Interviewer: The starting design is an antibody Fv against a transcriptional regulator from Xanthomonadales, possibly one domain of it.

Target: MTNKDSLKKAISLAGGQRRLAAALGIKQPSISEWLKRGQVPVERVARVTQITGMTREELRPDIFGLGEPMDRKRGKAA

Starting design: VH: EVQLVESGGGLVQPGGSLRLSCAASGYLSDDDWLNWVRQAPGKGLEWVGMISLYDLSPRYNQKFKDRFTISVDKSKNTLYLQMNSLRAEDTAVYYCAREVLTESGEIEVYWGQGTLVTVSS VL: DIQMTQSPSSLSASVGDRVTITCRASKTVIIFLAWYQQKPGKAPKLLIYSADKLQSGVPSRFSGSGSGTDFTLTISSLQPEDFATYYCQQNLFTPSTFGQGTKVEIK

Folding the sequences together gives this model.
């Protein structure tokens, strides 16, 4: 799942761009900007998880999807 | 000003089918959520399901998913609930409810007056 | 499914009383909690959305508080028109679920 796919999922779960913006306390054009960039900004991830129920790993797999905090990878390979 | 009018309730035998309609006044926004909620006589409120107008994706209380179908016809501003394989425990007043996000970002919820479905031999 | 447990199930109160109704969710629903009032034979009426936001046209004696799992509806000075049944509803998780209701009766 790409960062843009995750953003689109977040918008759908929130019920649209206007609903997501309202829940975040920001203006709707900010969501349009996120779509142009293809991702949820990292500083907004925590609030978007609260609103949508998505995990940080789902929203920004490039940042949070590496399987870390304590084990860099499952079943450490040599 | 938003008005919602349910119709299609009535007496039906167990195993029967019924389609409820909820006609909405005014423009249905892509931001609207349209819900079905029921209330058995003397009982509390039970959410049946909803449809988001953003993506027209219905969501169901799993209790009803095999028997009930929610749809919307935007050209008629009408929400539907198709109920199949009805049982006595489906006897209730069925409400539609429209959750509107206003231009100022506030939430408003409008309810119809309900339509009674009675499932009885 | 998320269970919404209201307390009390019923209460008797006099005009002018401060009334507090609680709602506990079996999982965090963050702030996605609404309060409804329902009178016999009528559809529910939204009072509070997003845990603490007063719906337009609702008297200011109604207030909501809480987040996560524990939520409260307060009526600061009960009026004759406030005798009704009150429901909380979570709308974060599918299925959306209501509390069992709290009936507020005249003493």
């Amino acid at each position: 799942m790409t960062n843009k796919d995750s953003l689109k999922k977040a918008i759908s779960l929130a019920g649209g761009q206007r609903r997501l913006a309202a829940a975040l306390g920001i203006k709707q054009p900010s969501i349009s900007e996120w779509l142009k960039r293809g991702q949820v900004p990292v500083e907004r991830v925590a609030r978007v998880t609260q609103i949508t129920g998505m995990t940080r790993e789902e929203l920004r797999p490039d940042i949070f999807g590496l399987g870390e905090p304590m084990d860099r990878k499952r079943g450490k390979a040599a | 000003e938003v008005q919602l009018v349910e119709s299609g309730g009535g007496l039906v035998q167990p195993g029967g089918s019924l389609r409820l309609s909820c006609a909405a006044s005014g423009y249905l926004s892509d931001d609207d959520w349209l819900n079905w909620v029921r209330q058995a006589p003397g009982k509390g409120l039970e959410w049946v399901g909803m449809i988001s107008l953003y993506d027209l994706s219905p969501r169901y209380n799993q209790k009803f998913k095999d028997r009930f179908t929610i749809s919307v016809d935007k050209s008629k501003n009408t929400l539907y609930l198709q109920m199949n394989s009805l049982r006595a425990e489906d006897t209730a007043v069925y409400y539609c409810a429209r959750e509107v996000l206003t231009e100022s970002g506030e939430i408003e919820v409008y309810w119809g007056q309900g339509t009674l479905v009675t499932v009885s031999s | 499914d998320i269970q919404m447990t209201q307390s009390p199930s019923s209460l008797s109160a006099s005009v002018g009383d401060r009334v507090t109704i609680t709602c506990r969710a079996s999982k965090t629903v963050i702030i996605f909690l609404a309060w409804y009032q329902q009178k016999p034979g009528k559809a529910p009426k939204l009072l509070i959305y997003s845990a603490d936001k007063l719906q337009s046209g609702v008297p200011s004696r109604f207030s909501g508080s809480g987040s996560g799992t524990d939520f409260t509806l307060t009526i600061s000075s009960l009026q004759p028109e406030d005798f009704a049944t009150y429901y909380c509803q979570q709308n974060l998780f599918t299925p959306s679920t209501f509390g069992q209701g709290t009936k507020v009766e005249i003493k």

How does it sit?

Designer: The structures and binding effects are model predictions, so experiments might show something different. Numbering is sequential along each chain; H: and L: mark the binder's heavy and light chains, and unprefixed residues are the target's.

H:Asp31 forms a salt bridge with Arg18, and H:Glu99 with Arg19. H:Leu101 lies against both arginines and Ala22. H:Tyr54 covers Ile11, Ser12, Gly15 and Gly16, where a helix runs into a loop. L:Ile30 and L:Phe32 rest against Gln50 and Ile51, respectively.

Interviewer: What does H:Tyr54→Phe + H:Leu101→Phe do?

Designer: It gives a predicted loss. Position H:54, in CDR-H2, gives up its hydroxyl, while a ring replaces the CDR-H3 leucine beside the arginines. The variant has no reliable placement, and either mutation could be responsible.

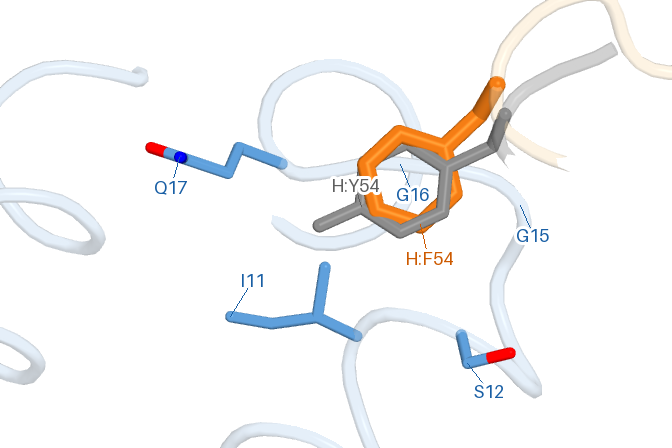
H:Tyr54→Phe near Ile11, Ser12, Gly15 and Gly16, with the old side chain gray, the new one orange and target residues blue. The close-ups each come from a single predicted structure, whose polar contacts are dashed; only those that persist from model to model count as bonds in the text.

Interviewer: And H:Tyr54→Trp + H:Glu99→Asn + L:Ile30→Leu?

Designer: The modelled interaction gets weaker, and the new contacts are uncertain. Neutral asparagine cannot keep the salt bridge to Arg19, though the larger ring at H:54 or the altered branching beside Gln50 may also matter.

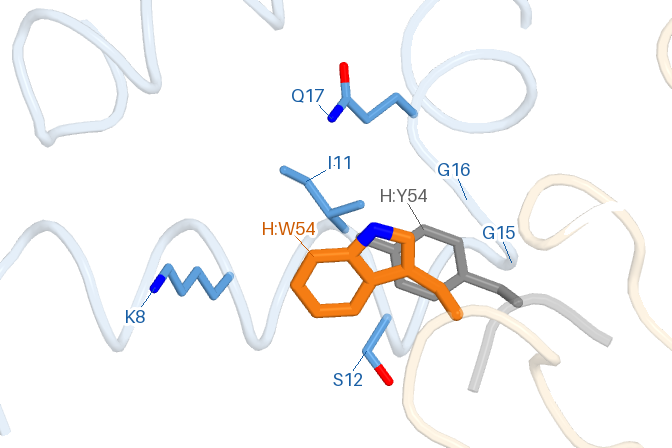
H:Tyr54→Trp near Ile11, Ser12, Gly15 and Gly16.

Interviewer: What about H:Trp33→Gln + L:Ile30→Val?

Designer: A predicted gain makes this the running best. In CDR-H1, tryptophan lies against Gly15 and Arg19; glutamine keeps the Arg19 packing. The shorter valine in CDR-L1 only grazes Arg47 and Gln50, and H:Glu99 stops packing against Arg19 but keeps its salt bridge. Less packing doesn't readily explain the improvement.

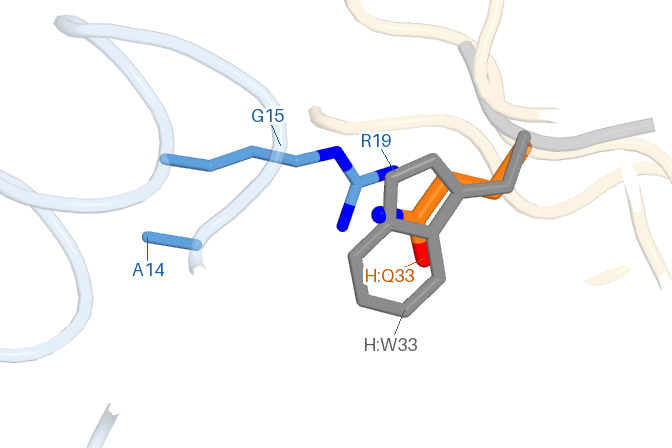
H:Trp33→Gln beside Ala14, Gly15 and Arg19.

Interviewer: From there, H:Tyr54→Asn + H:Leu101→Trp + L:Leu92→Ala?

Designer: The predicted loss is large, with no trustworthy pose. The ring over the glycines goes, bulk is added at the leucine's site beside the arginines, and a CDR-L3 side chain that skims Gln50 and Ile51 shrinks. Their effects can't be separated.

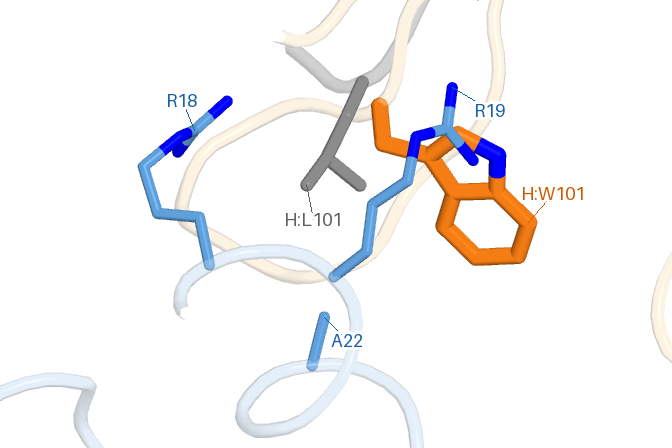
H:Leu101→Trp overlaid on the earlier pose, near Arg18, Arg19 and Ala22.

Interviewer: How does H:Asp31→Ile + H:Ile107→Leu fare?

Designer: The modelled interaction gets much weaker, and the binder's position is unclear. H:Asp31 pairs with Arg18 and makes a backbone hydrogen bond with Arg19, whereas H:Ile107 hardly reaches Arg19. Losing the charge is a plausible cause, but it isn't isolated.

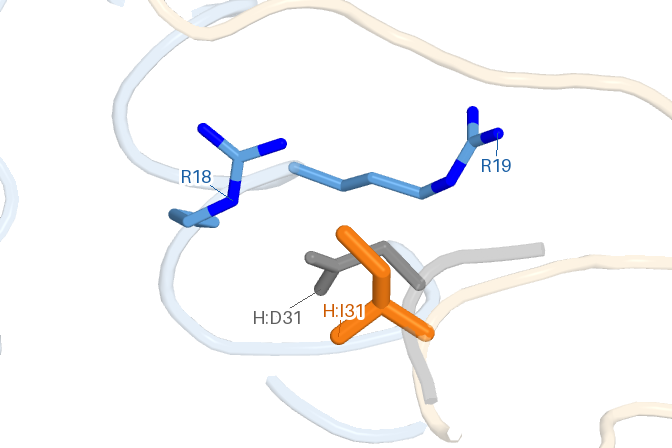
H:Asp31→Ile overlaid on the earlier pose, beside Arg18 and Arg19.

Interviewer: And H:Glu99→Asp + L:Gln55→Glu?

Designer: Predicted binding is essentially unchanged, so the running best stays. Aspartate is shorter but keeps the salt bridge and backbone hydrogen bond with Arg19. Neither residue at L:55, in CDR-L2, touches the target consistently.

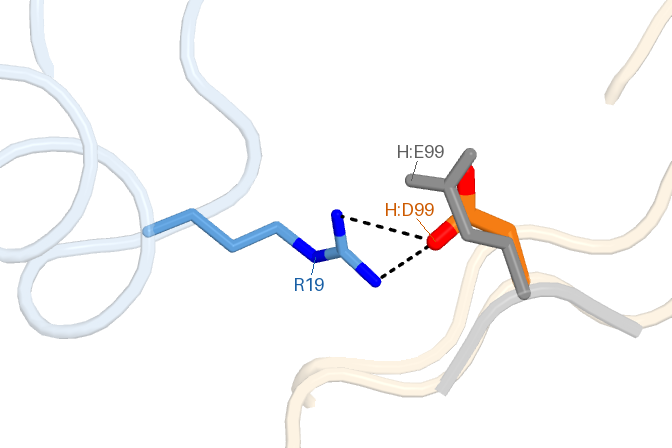
H:Glu99→Asp beside Arg19.

Interviewer: What comes of H:Tyr54→Asp + L:Phe32→Glu?

Designer: A large predicted loss, without a dependable pose. Acids replace the rings covering the glycine patch and Ile51. Burying a charge on uncharged surface is usually costly, which may be the trouble here.

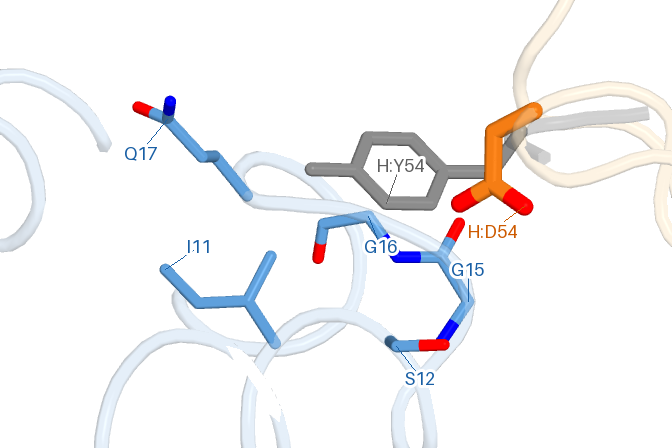
H:Tyr54→Asp overlaid on the earlier pose, near Ile11, Ser12, Gly15 and Gly16.

Interviewer: And H:Tyr54→Phe + H:Gly105→Pro?

Designer: The modelled interaction weakens sharply, leaving the contacts unresolved. The hydroxyl is removed again, and proline may distort CDR-H3 where a flexible glycine brushes Ala22.

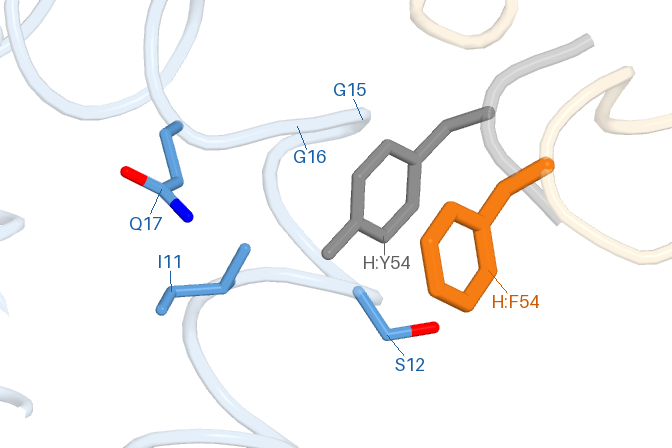
H:Tyr54→Phe overlaid on the earlier pose, near Ile11, Ser12, Gly15 and Gly16.

Interviewer: What about H:Ser52→Tyr + H:Leu101→Trp?

Designer: That pair brings a large predicted loss. The serine just reaches Gly15, and the leucine fits against the arginines. Big rings may crowd these sites, though there is no reliable structure to confirm it.

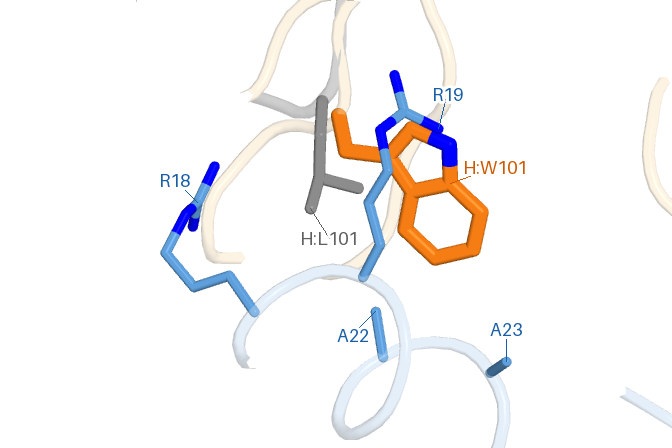
H:Leu101→Trp overlaid on the earlier pose, near Arg18, Arg19, Ala22 and Ala23.

Interviewer: How about H:Asp55→Lys + H:Leu101→Ile + L:Phe32→Tyr?

Designer: The modelled interaction is far weaker, and its geometry uncertain. Lysine replaces Ser12's hydrogen-bond partner and brings positive charge toward an arginine-bearing site. Different branching at H:101, or a hydroxyl on the ring beside Ile51, could also contribute.

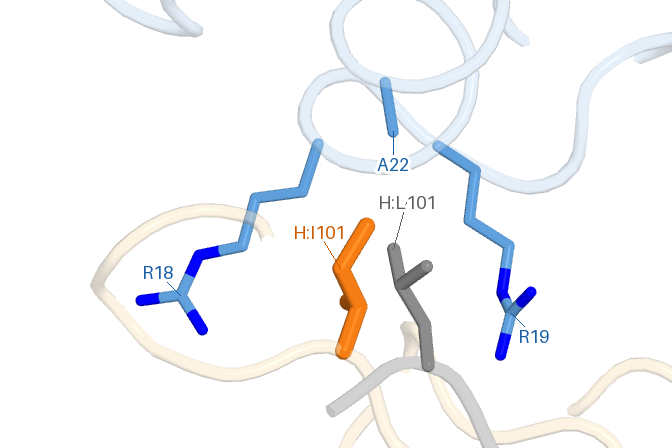
H:Leu101→Ile beside Arg18, Arg19 and Ala22.

Interviewer: And H:Glu99→Asp + L:Pro95→Ser?

Designer: The predicted gain is large, and this becomes the running best. Aspartate keeps the same bonds to Arg19, and neither residue at L:95 makes lasting target contact. Elsewhere, L:Phe93 gains packing against Leu13 and Ala14, and L:Val30 against Arg47. Since the earlier aspartate variant changes little, serine may be letting CDR-L3 settle closer, but it is never tested alone.

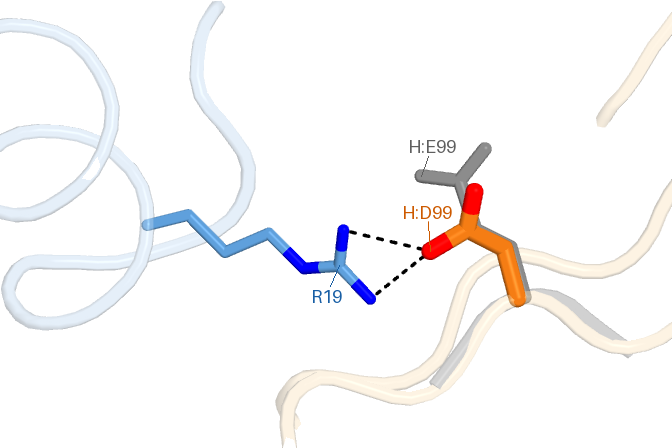
H:Glu99→Asp beside Arg19.

Interviewer: From there, H:Ser29→Tyr + L:Ala51→Thr + L:Gln55→Glu?

Designer: The modelled interaction gets stronger, so all three are carried forward. None of these CDR-H1 and CDR-L2 positions holds a target contact before or after, suggesting an indirect effect. L:Ile31 now packs against Ala23 and Ile51, and L:Val30 trades its Arg47 packing for a backbone hydrogen bond. L:Phe32 loses its packing with Ile51, and H:Gln33 a hydrogen bond to Ala14's backbone.

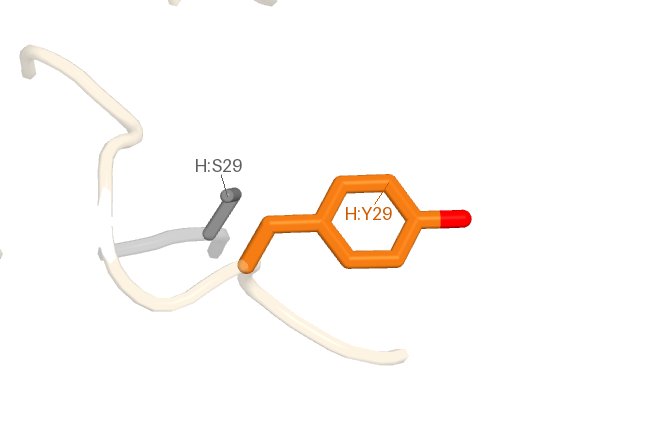
H:Ser29→Tyr, with no target residue near enough to draw.

Interviewer: What does H:Asp32→Ser + L:Ile31→Ser do?

Designer: It causes a large predicted loss. Either residue at H:32 only grazes Arg19. Serine at L:31 gives up the packing against Ala23 and Ile51, and L:Val30's bond to Arg47 disappears. That suggests the hydrophobic contact matters, although the lost negative charge could too.

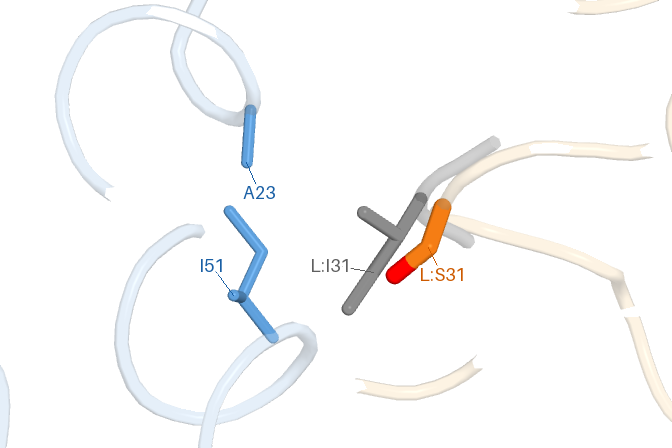
L:Ile31→Ser near Ala23 and Ile51.

Interviewer: And H:Tyr54→Ala + L:Phe93→Leu?

Designer: The modelled interaction becomes much weaker. Alanine retains only a faint touch on Gly15 from the tyrosine's patch. L:Phe93 nestles among Leu13, Ala14, Leu20, Ala23, Ile51 and Thr52, whereas leucine lies against Gly53 instead. H:Arg59's hydrogen bond to Leu13, L:Val30's to Arg47 and L:Phe32's packing with Ala22 also go. Both rings plausibly anchor the binder, but their shares are unknown.

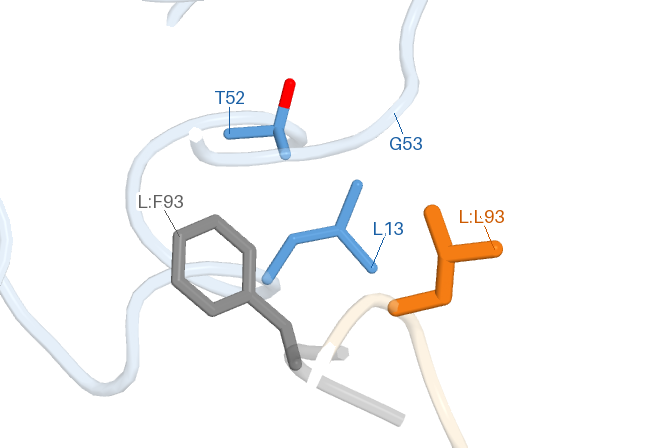
L:Phe93→Leu near Leu13, Thr52 and Gly53, with the old binder overlaid on the new pose.

Interviewer: What about H:Gln33→Ile + H:Tyr54→Leu + H:Leu101→Gly?

Designer: There is a large predicted loss, and no convincing placement. A polar neighbour of Arg19 turns hydrophobic, the flat ring over the glycines becomes a branched chain, and glycine leaves no side chain to meet the arginines. Any of these could contribute.

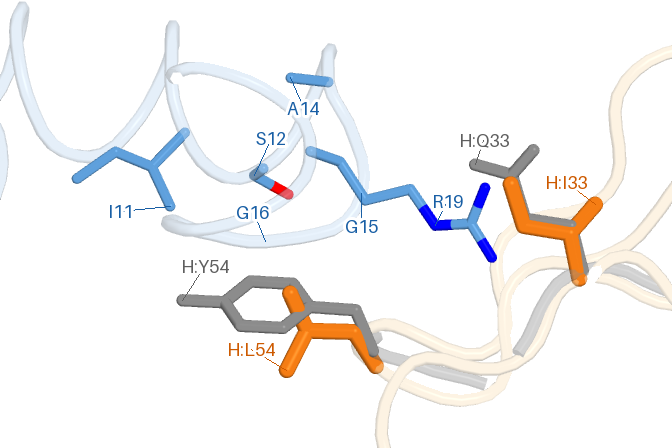
H:Tyr54→Leu + H:Gln33→Ile overlaid on the earlier pose, near Ile11, Ser12, Ala14, Gly15, Gly16 and Arg19.

Interviewer: Which design is best overall?

Designer: The one carrying H:Ser29→Tyr + H:Trp33→Gln + H:Glu99→Asp + L:Ile30→Val + L:Ala51→Thr + L:Gln55→Glu + L:Pro95→Ser. It shows a large predicted gain over the start, with a confidently modelled interface.

Final design: VH: EVQLVESGGGLVQPGGSLRLSCAASGYLYDDDQLNWVRQAPGKGLEWVGMISLYDLSPRYNQKFKDRFTISVDKSKNTLYLQMNSLRAEDTAVYYCARDVLTESGEIEVYWGQGTLVTVSS VL: DIQMTQSPSSLSASVGDRVTITCRASKTVVIFLAWYQQKPGKAPKLLIYSTDKLESGVPSRFSGSGSGTDFTLTISSLQPEDFATYYCQQNLFTSSTFGQGTKVEIK

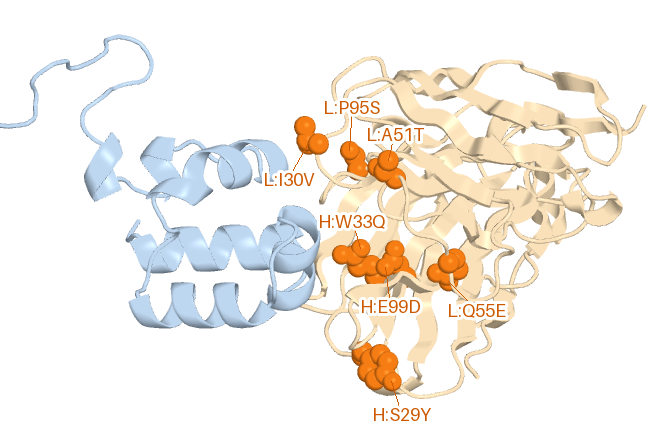
The final complex, with the target pale blue, the binder pale orange and side chains that differ from the start as orange spheres.

Interviewer: So what does this target want from a binder?

Designer: The predictions favor acids facing its arginines: aspartate at H:31 for Arg18, and aspartate or glutamate at H:99 for Arg19. H:Leu101 and H:Gln33 pack alongside, with backbone hydrogen bonds tying H:Leu101 and H:Thr102 to Arg18. They favor tyrosine at H:54, probably because glycines leave room for a flat ring, with H:Asp55 and H:Arg59 hydrogen-bonding around Ser12 and Leu13.

On the light chain, they favor hydrophobic side chains: L:Phe93 in the patch around Leu13, Leu20 and Ile51, L:Ile31 against Ala23 and Ile51, L:Phe32 over Ala22 and Ala23, and L:Val30 by Gln50. Positions outside the interface, such as L:95, may help seat these residues.

The predictions argue against removing the arginines' acid partners, shrinking the hydrophobic anchors or putting charges in their place. Every variant replacing H:Tyr54 or H:Leu101, even conservatively, shows a predicted loss, though always in company with other mutations.